Nanobody Recognition of ApaG, Residue by Residue

Target, the Co2+/Mg2+ efflux protein ApaG from a Marinimicrobia bacterium (possibly one domain of it): MKNNVIITVKSKYLADKSLPQKSYFLFSYKVNILNKRADSVRLISRYWNIIDGDGNNEDIYGPGVVGQQPWIKKNERFEYTSYCPLKTPIGKMGGAFQMTKDEIEFFDVPILHFELAANQELN
Binder, the starting nanobody: DVQLVESGGGLVQPGGSLRLSCAASGRTLDVNANGWFRQAPGKEREFVVAILPGGVTRDAVSLEGRFTISRDNAKNTVYLQINSLRPEDTAVYYCASSDNLHWEYAEEPEYYDYWGQGTLVTVSS

Computed backbone of the complex, before any changes:
């Protein structure tokens, strides 16, 4: 089923808030959700898969985002920022939002893995 | 291991302010997440505020911004500033710390590894 909900994510390494000598690398990620459906949708829950540079894998589940379960109207955007600490200077995140139009039937909107990278050399 | 000791609780009048301290000992917590929770009589422990290394914070929306967390790594101490106190803020306040907390779980007490014994704040009615 085509859900016409577009999710884009922009990540940023927060050098000023990181402690690399202590294996603490902090990233922000800004999520933008655009509803291109004809009806309103509500974000019910989130899933994140987080993979660090050593291959350690973590699955995160929870209700809503940033304490909210917003309704997003036709052609409306919902945007929020959150944070991801890693023990390595590189990793990736991806997952899905569970959404609904009627609180009866639910569907997932996938979020393709995006990179979290600190001062990485590209070779 | 880490020992956490809260102080600064007491009796205050409505509209007043308090600053709670949480002194950590045993080792430094420079890469730990820290949080404050509270438990009113007959209620479950509830999230108040949390802070990551580097200074990112999150507070409970229901508390309307009246609670501010801060951290002094040189003193190995976490603070809670409570403003505009109300009778419903009466509770035991607990300091918590975690070695490996993912921020998405900052409001969940089960994901904190270390807890203080608490300090009582009483707001007169």
């Amino acid at each position: 089923m085509k859900n016409n909900v577009i999710i884009t994510v922009k990540s940023k390494y927060l050098a000023d808030k990181s402690l690399p000598q202590k294996s603490y690398f902090l990233f922000s990620y800004k999520v933008n959700i655009l509803n291109k459906r004809a009806d309103s949708v509500r974000l019910i829950s989130r899933y994140w898969n987080i993979i660090d540079g050593d291959g350690n894998n973590e699955d995160i589940y929870g209700p809503g985002v940033v304490g909210q379960q917003p309704w997003i109207k036709k052609n409306e955007r919902f945007e929020y920022t959150s944070y991801c600490p890693l023990k390595t200077p590189i990793g990736k995140m991806g997952g899905a939002f569970q959404m609904t139009k009627d609180e009866i039937e639910f569907f997932d909107v996938p979020i393709l893995h995006f990179e979290l990278a600190a001062n990485q050399e590209l070779n | 291991d880490v020992q956490l000791v809260e102080s600064g609780g007491g009796l205050v009048q409505p509209g007043g302010s308090l600053r709670l301290s949480c002194a950590a000992s045993g080792r430094t917590l420079d890469v730990n997440a820290n949080g404050w929770f509270r438990q009113a009589p007959g209620k479950e422990r509830e999230f108040v505020v949390a802070i990551l290394p580097g200074g990112v914070t999150r507070d409970a929306v229901s508390l309307e911004g009246r609670f501010t967390i801060s951290r002094d790594n040189a003193k190995n101490t976490v603070y809670l500033q409570i403003n505009s106190l109300r009778p419903e803020d009466t509770a035991v306040y607990y300091c918590a710390s975690s070695d490996n907390l993912h921020w998405e779980y900052a409001e969940e007490p089960e994901y904190y590894d270390y807890w203080g014994q608490g300090t009582l704040v009483t707001v007169s009615s």

The site on ApaG combined strand residues, among them Arg46, Trp48, Glu58, Ile60, Ser82, Tyr83 and Pro85, with loop residues such as Lys17, Lys22, Tyr24 and Lys87. It therefore offered positive charge, one acidic patch at Glu58 and Asp59, and several aromatic or greasy surfaces.

The starting nanobody met this surface with all three of its variable loops. In CDR1, Asp30 formed a salt bridge with target Lys22, and Val31 lay against the same lysine. In CDR2, the backbones of Pro53 and Gly54 hydrogen-bonded to target Tyr24 and Lys17, while Val56 touched Tyr83. CDR3 supplied the rest, with Glu104 at its center: this residue formed a salt bridge with target Arg46 and hydrogen bonds to Tyr29 and Ser82.

Every structure here, and every gain or loss in binding, is a model's prediction and not a laboratory observation. Each candidate below carried one change and was compared with the reference, meaning the best design up to that point.

1. Tyr105Arg, in CDR3. This candidate was predicted to strengthen binding, and it became the reference. Tyr105 had rested on target Ile60. Arg105 made only light contact with Ile60 and Glu58, while neighboring Trp103 gained contact with Pro85 and Glu104 lost some of its packing on Arg46. A likely reason is charge: arginine is positive and Glu58 is negative.

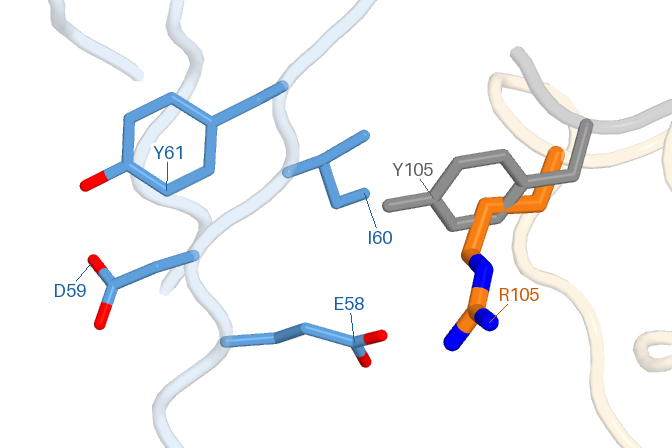
Close-up of Tyr105Arg, with the old side chain in gray, the new one in orange and target residues Glu58, Asp59, Ile60 and Tyr61 in blue. Dashes in these pictures mark polar contacts in a single prediction; the text counts only contacts that most of the models share.

2. His102Gln, in CDR3. By the computed score this candidate was superior, and glutamine was carried forward. His102 had hydrogen-bonded to target Glu58 and packed against it. Gln102 kept the packing and added Ile60, but the hydrogen bond was not seen in this model. The contacts alone do not clearly explain the gain.

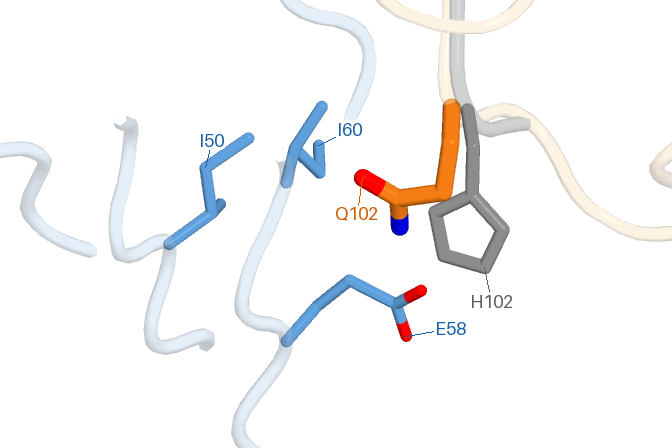
Close-up of His102Gln beside target residues Ile50, Glu58 and Ile60.

3. Trp103Tyr, in CDR3. The change was predicted to strengthen binding, so tyrosine entered the reference. Trp103 had packed on target Tyr83 and Pro85; Tyr103 packed on Ser82 and Tyr83. Around it, Val56 gained contact with Lys17 and Leu26, and Gln102 gained a hydrogen bond to the backbone of Pro85. Leu101 gave up its packing on Tyr24 and Pro85, and Asp30 its packing on Lys22. Perhaps the smaller ring kept the aromatic contact while letting its neighbors settle closer.

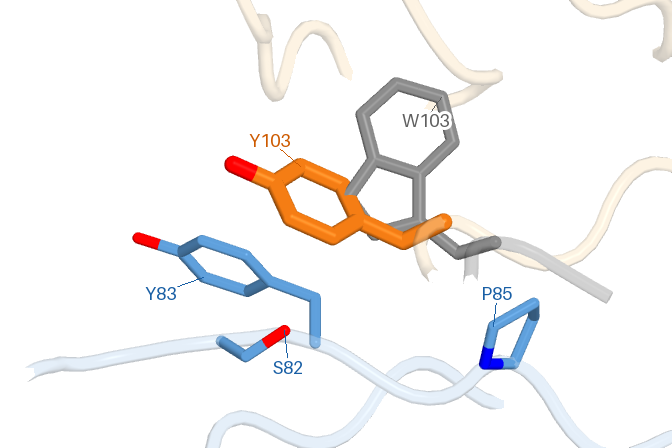
Close-up of Trp103Tyr beside target residues Ser82, Tyr83 and Pro85.

4. Leu52Ile, in CDR2. Predicted binding was about the same, and the reference kept leucine. Leu52 had only grazed target Tyr24 and Leu26. Ile52 packed on Leu26, but Val56 lost its own contact there. Swapping one greasy side chain for another of equal size probably changed little overall.

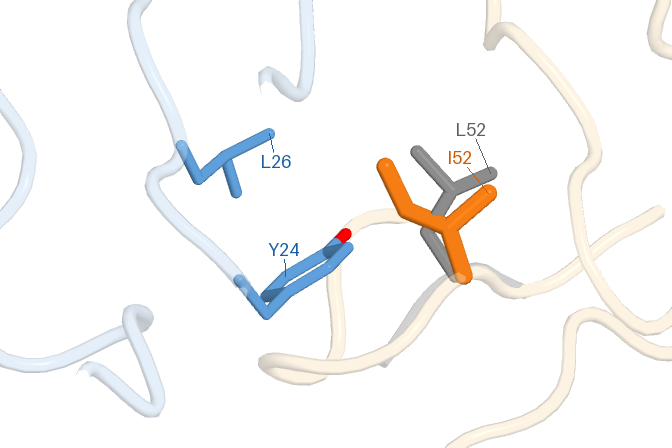
Close-up of Leu52Ile beside target residues Tyr24 and Leu26.

5. Gly54Ser, in CDR2. This candidate was predicted to weaken binding, and glycine stayed. Gly54 had lightly touched target Lys17, whereas Ser54 packed on it. In exchange, the Pro53 backbone lost its hydrogen bond to Tyr24, and Val56 lost Leu26. The added side chain may have disturbed its neighbors by more than its own contact was worth.

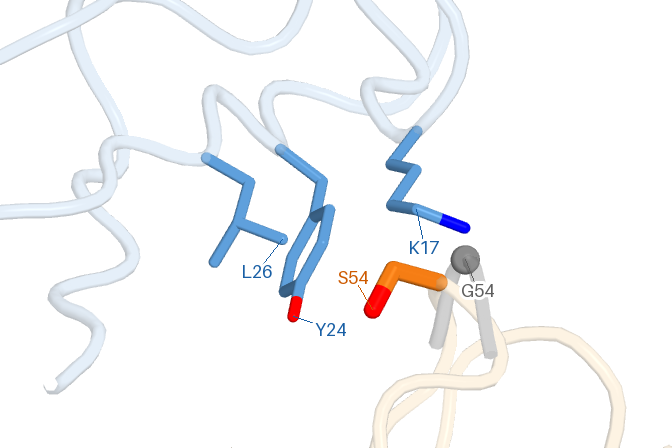
Close-up of Gly54Ser beside target residues Lys17, Tyr24 and Leu26.

6. Leu101Asn, in CDR3. The computed score barely distinguished this candidate from the reference, which was left unchanged. Leu101 had brushed target Pro85, while Asn101 packed on Tyr24. Meanwhile Gln102 lost its hydrogen bond to the backbone of Pro85. The gain and the loss may have offset each other.

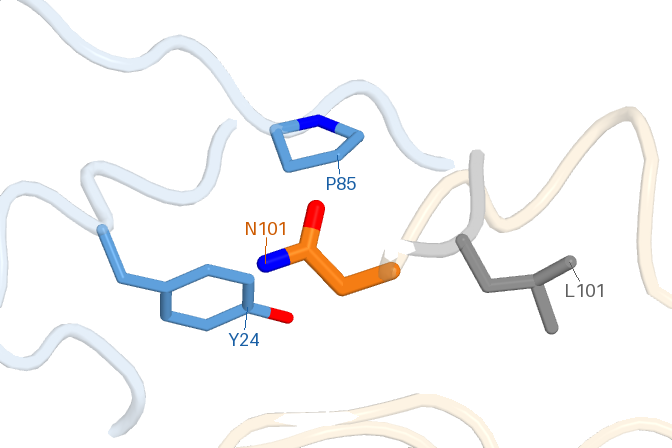
Close-up of Leu101Asn beside target residues Tyr24 and Pro85.

7. Val31Thr, in CDR1. No real difference in binding was predicted, and valine was retained. Both side chains packed on target Lys22. Valine and threonine are close in size, which probably explains why the exchange was neutral.

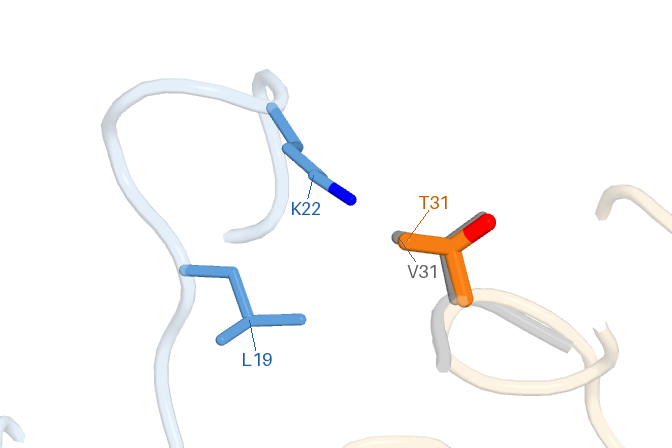
Close-up of Val31Thr beside target residues Leu19 and Lys22.

8. Glu104Gln, in CDR3. The candidate was inferior by the computed score, and glutamate stayed. Glu104 had joined a salt bridge to target Arg46 with hydrogen bonds to Tyr29 and Ser82, and had packed on Arg46, Trp48 and Ile60. Gln104 still hydrogen-bonded to Tyr29 and Arg46, but the salt bridge, the Ser82 bond and the Trp48 contact were gone. Losing the negative charge opposite Arg46 is the likeliest cause.

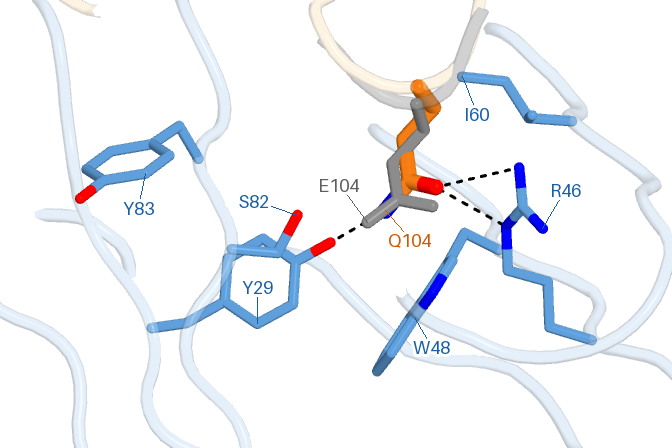
Close-up of Glu104Gln beside target residues Tyr29, Arg46, Trp48, Ile60, Ser82 and Tyr83.

9. Leu29Ile, in CDR1. Binding was predicted to be about the same, so leucine remained. Neither side chain held a steady contact with the target, although Gln102 picked up packing on Ile50 in this model. A conservative change away from the interface would be expected to matter little.

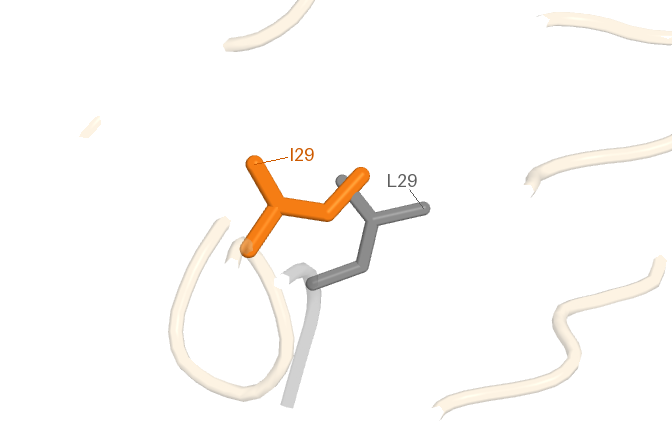
Close-up of Leu29Ile, where no target residue is near enough to be drawn.

10. Tyr103Arg, in CDR3. This change was predicted to weaken binding greatly, and the reference kept tyrosine. Tyr103 had packed on target Ser82 and Tyr83. With Arg103 the model gave no placement it could trust, so its contacts cannot be read. The loss of the aromatic ring, together with a new positive charge, may be to blame.

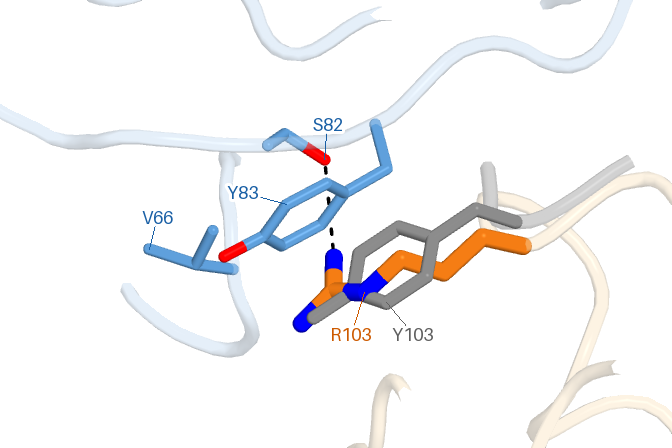
Close-up of Tyr103Arg beside target residues Val66, Ser82 and Tyr83.

11. Glu104Val, in CDR3. By the computed score the candidate was far inferior, and glutamate was kept. Valine can form neither the salt bridge to target Arg46 nor the side-chain hydrogen bonds to Tyr29 and Ser82. The predicted arrangement was again too uncertain to interpret. The larger drop than with glutamine suggests that polarity counts here as well as charge.

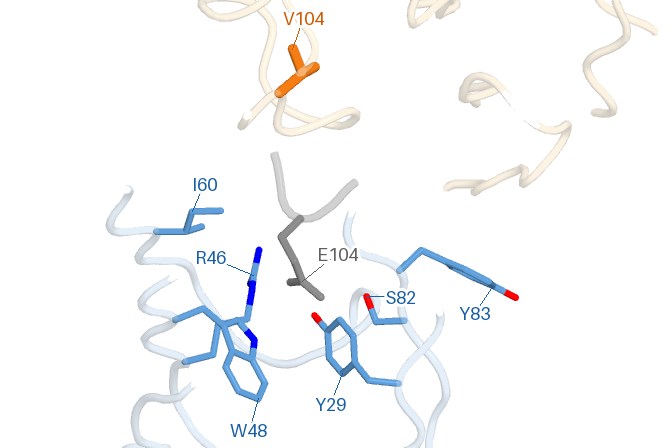
Close-up of Glu104Val, laid onto the earlier design's pose, beside target residues Tyr29, Arg46, Trp48, Ile60, Ser82 and Tyr83.

12. Leu52Arg, in CDR2. A large loss of binding was predicted, and leucine stayed. Leu52 had lightly touched target Tyr24 and Leu26; Arg52 made similarly light contact with Tyr24 and Pro85. So small a shift in contacts does not account for so large a drop, though a charged side chain is a poor substitute for a greasy one beside Leu26.

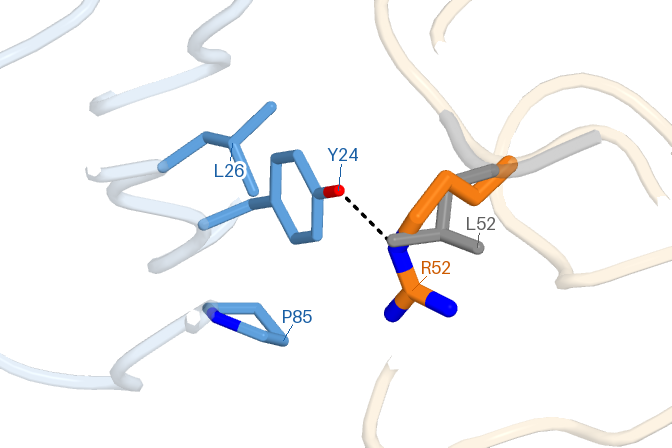
Close-up of Leu52Arg beside target residues Tyr24, Leu26 and Pro85.

13. Leu52Asn, in CDR2. This candidate, too, was predicted to weaken binding, though less severely than arginine, and the reference did not change. Asn52 gained a hydrogen bond to target Tyr24, but the Pro53 backbone lost its bond to the same tyrosine, and Val56 lost Leu26. Isoleucine had also cost the Val56 contact without harm, so the polar side chain or the lost Pro53 bond is the likelier problem.

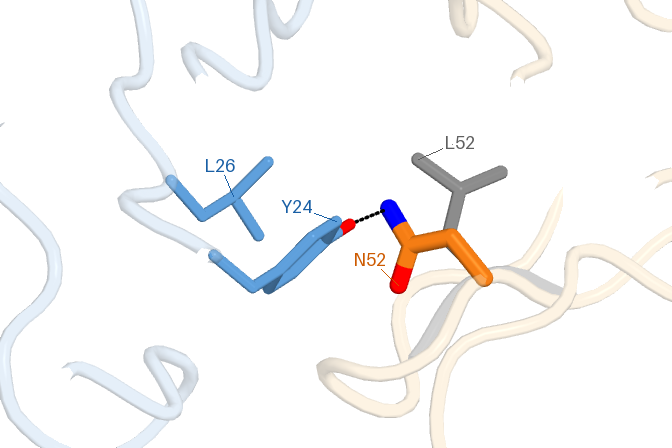
Close-up of Leu52Asn beside target residues Tyr24 and Leu26.

14. Asn100Leu, in CDR3. The candidate was inferior by the computed score, and asparagine was retained. Asn100 had made slight contact with target Lys87, while Leu100 held no steady contact at all. A polar side chain probably suits the neighborhood of a lysine better than a greasy one.

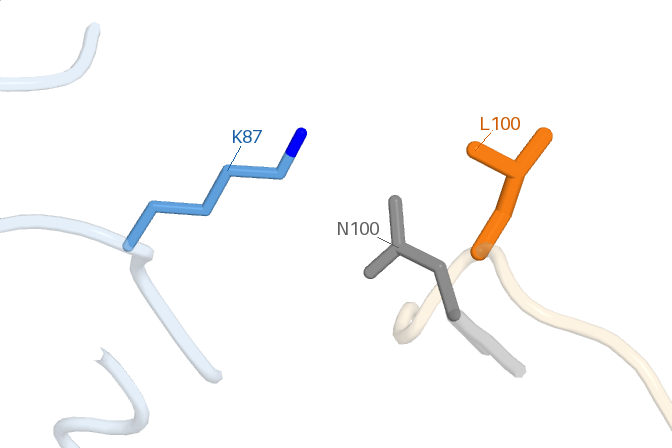
Close-up of Asn100Leu beside target residue Lys87.

15. Tyr103Asn, in CDR3. Binding was predicted to be far weaker, and tyrosine stayed. Asn103 hydrogen-bonded to target Ser82 and to the backbone of Tyr83, and still packed on Tyr83. Those new bonds evidently did not compensate in the model, perhaps because asparagine lacks tyrosine's broad aromatic ring.

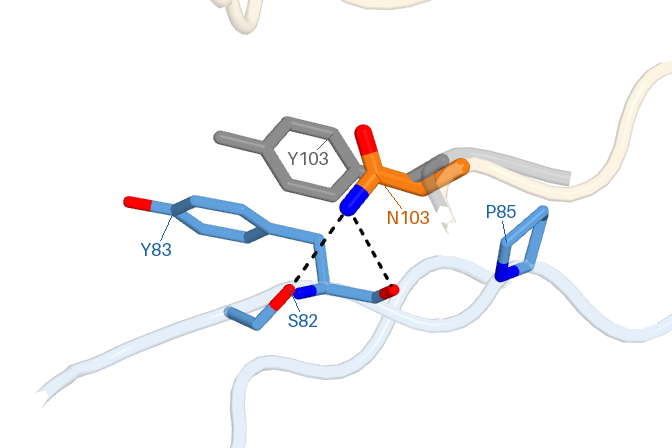
Close-up of Tyr103Asn beside target residues Ser82, Tyr83 and Pro85.

16. Gln102Asp, in CDR3. The candidate was far inferior by the computed score, and glutamine was kept. Gln102 had hydrogen-bonded to target Glu58 and to the backbone of Pro85. Asp102 lost both bonds and formed a salt bridge with Arg46 instead. The whole pose shifted, and Tyr103 lost Ser82 while Val56 lost Leu26. Placing a negative charge near Glu58 probably invited repulsion.

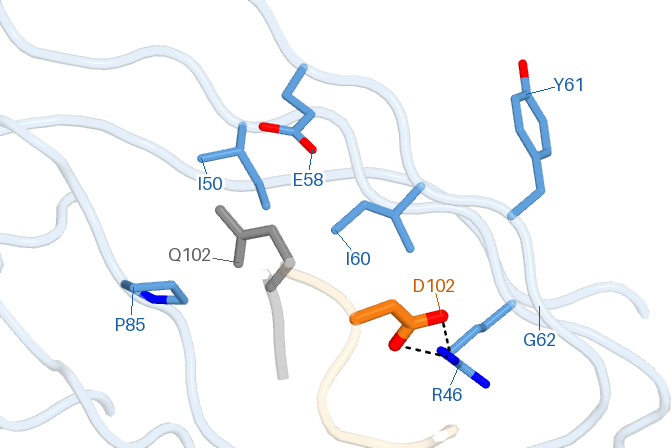
Close-up of Gln102Asp beside target residues Arg46, Ile50, Glu58, Ile60, Tyr61, Gly62 and Pro85.

17. Arg58Lys, in CDR2. Predicted binding was about the same, and the reference kept arginine. Both side chains placed a positive charge near target Arg46, and Arg105 gained packing on Glu58 in this model. Since the charge was unchanged, so presumably was any repulsion.

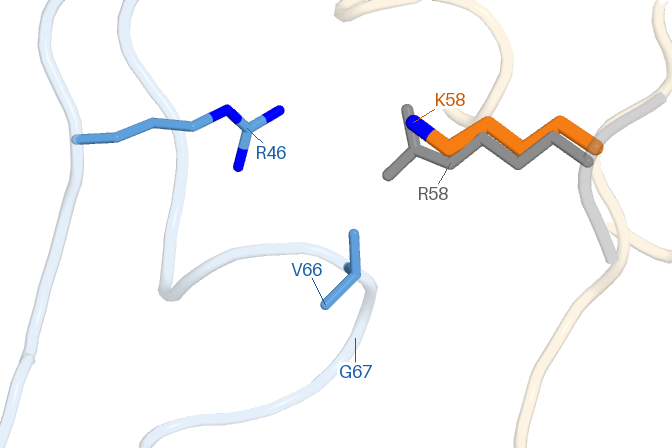
Close-up of Arg58Lys beside target residues Arg46, Val66 and Gly67.

The best design overall was the reference set by the third candidate, carrying Tyr105Arg, His102Gln and Trp103Tyr. It was predicted to bind far more strongly than the starting nanobody, and its modelled interface was confident. There, Arg105 formed a salt bridge with target Glu58, and Gln102 hydrogen-bonded to both Glu58 and the backbone of Pro85.

Final design: DVQLVESGGGLVQPGGSLRLSCAASGRTLDVNANGWFRQAPGKEREFVVAILPGGVTRDAVSLEGRFTISRDNAKNTVYLQINSLRPEDTAVYYCASSDNLQYERAEEPEYYDYWGQGTLVTVSS

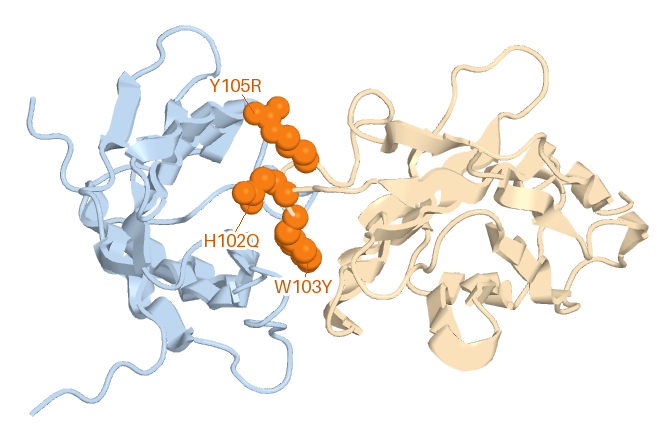
The whole final complex, with the target in pale blue, the binder in pale orange and the side chains that differ from the start as orange spheres.

What this target wants from a binder

The predictions favor a binder that reaches ApaG mainly through CDR3. Position 104 needs glutamate, whose negative charge answers target Arg46; glutamine was worse and valine much worse. Position 103 needs an aromatic side chain against Tyr83, with tyrosine favored over tryptophan, and both arginine and asparagine costly. Position 102 favors neutral, polar glutamine near Glu58 and Pro85, and an acid there should be avoided. At position 105, arginine was favored over tyrosine, plausibly because it faces Glu58. Asparagine was preferred to leucine at position 100, near Lys87.

CDR2 plays a supporting part. Position 52 calls for a greasy side chain, leucine or isoleucine, and tolerates neither asparagine nor, still less, arginine. Glycine is preferred at position 54, where serine coincided with the loss of the Pro53 backbone bond to Tyr24. Positions 29, 31 and 101 accepted the single change tried at each. Position 58 accepted lysine for arginine, but no candidate removed its positive charge near Arg46, so whether that charge does harm remains open.

The general lesson is to match charge to charge at Arg46 and Glu58, keep an aromatic ring on Tyr83, and be wary of a new hydrogen bond bought at the expense of established contacts.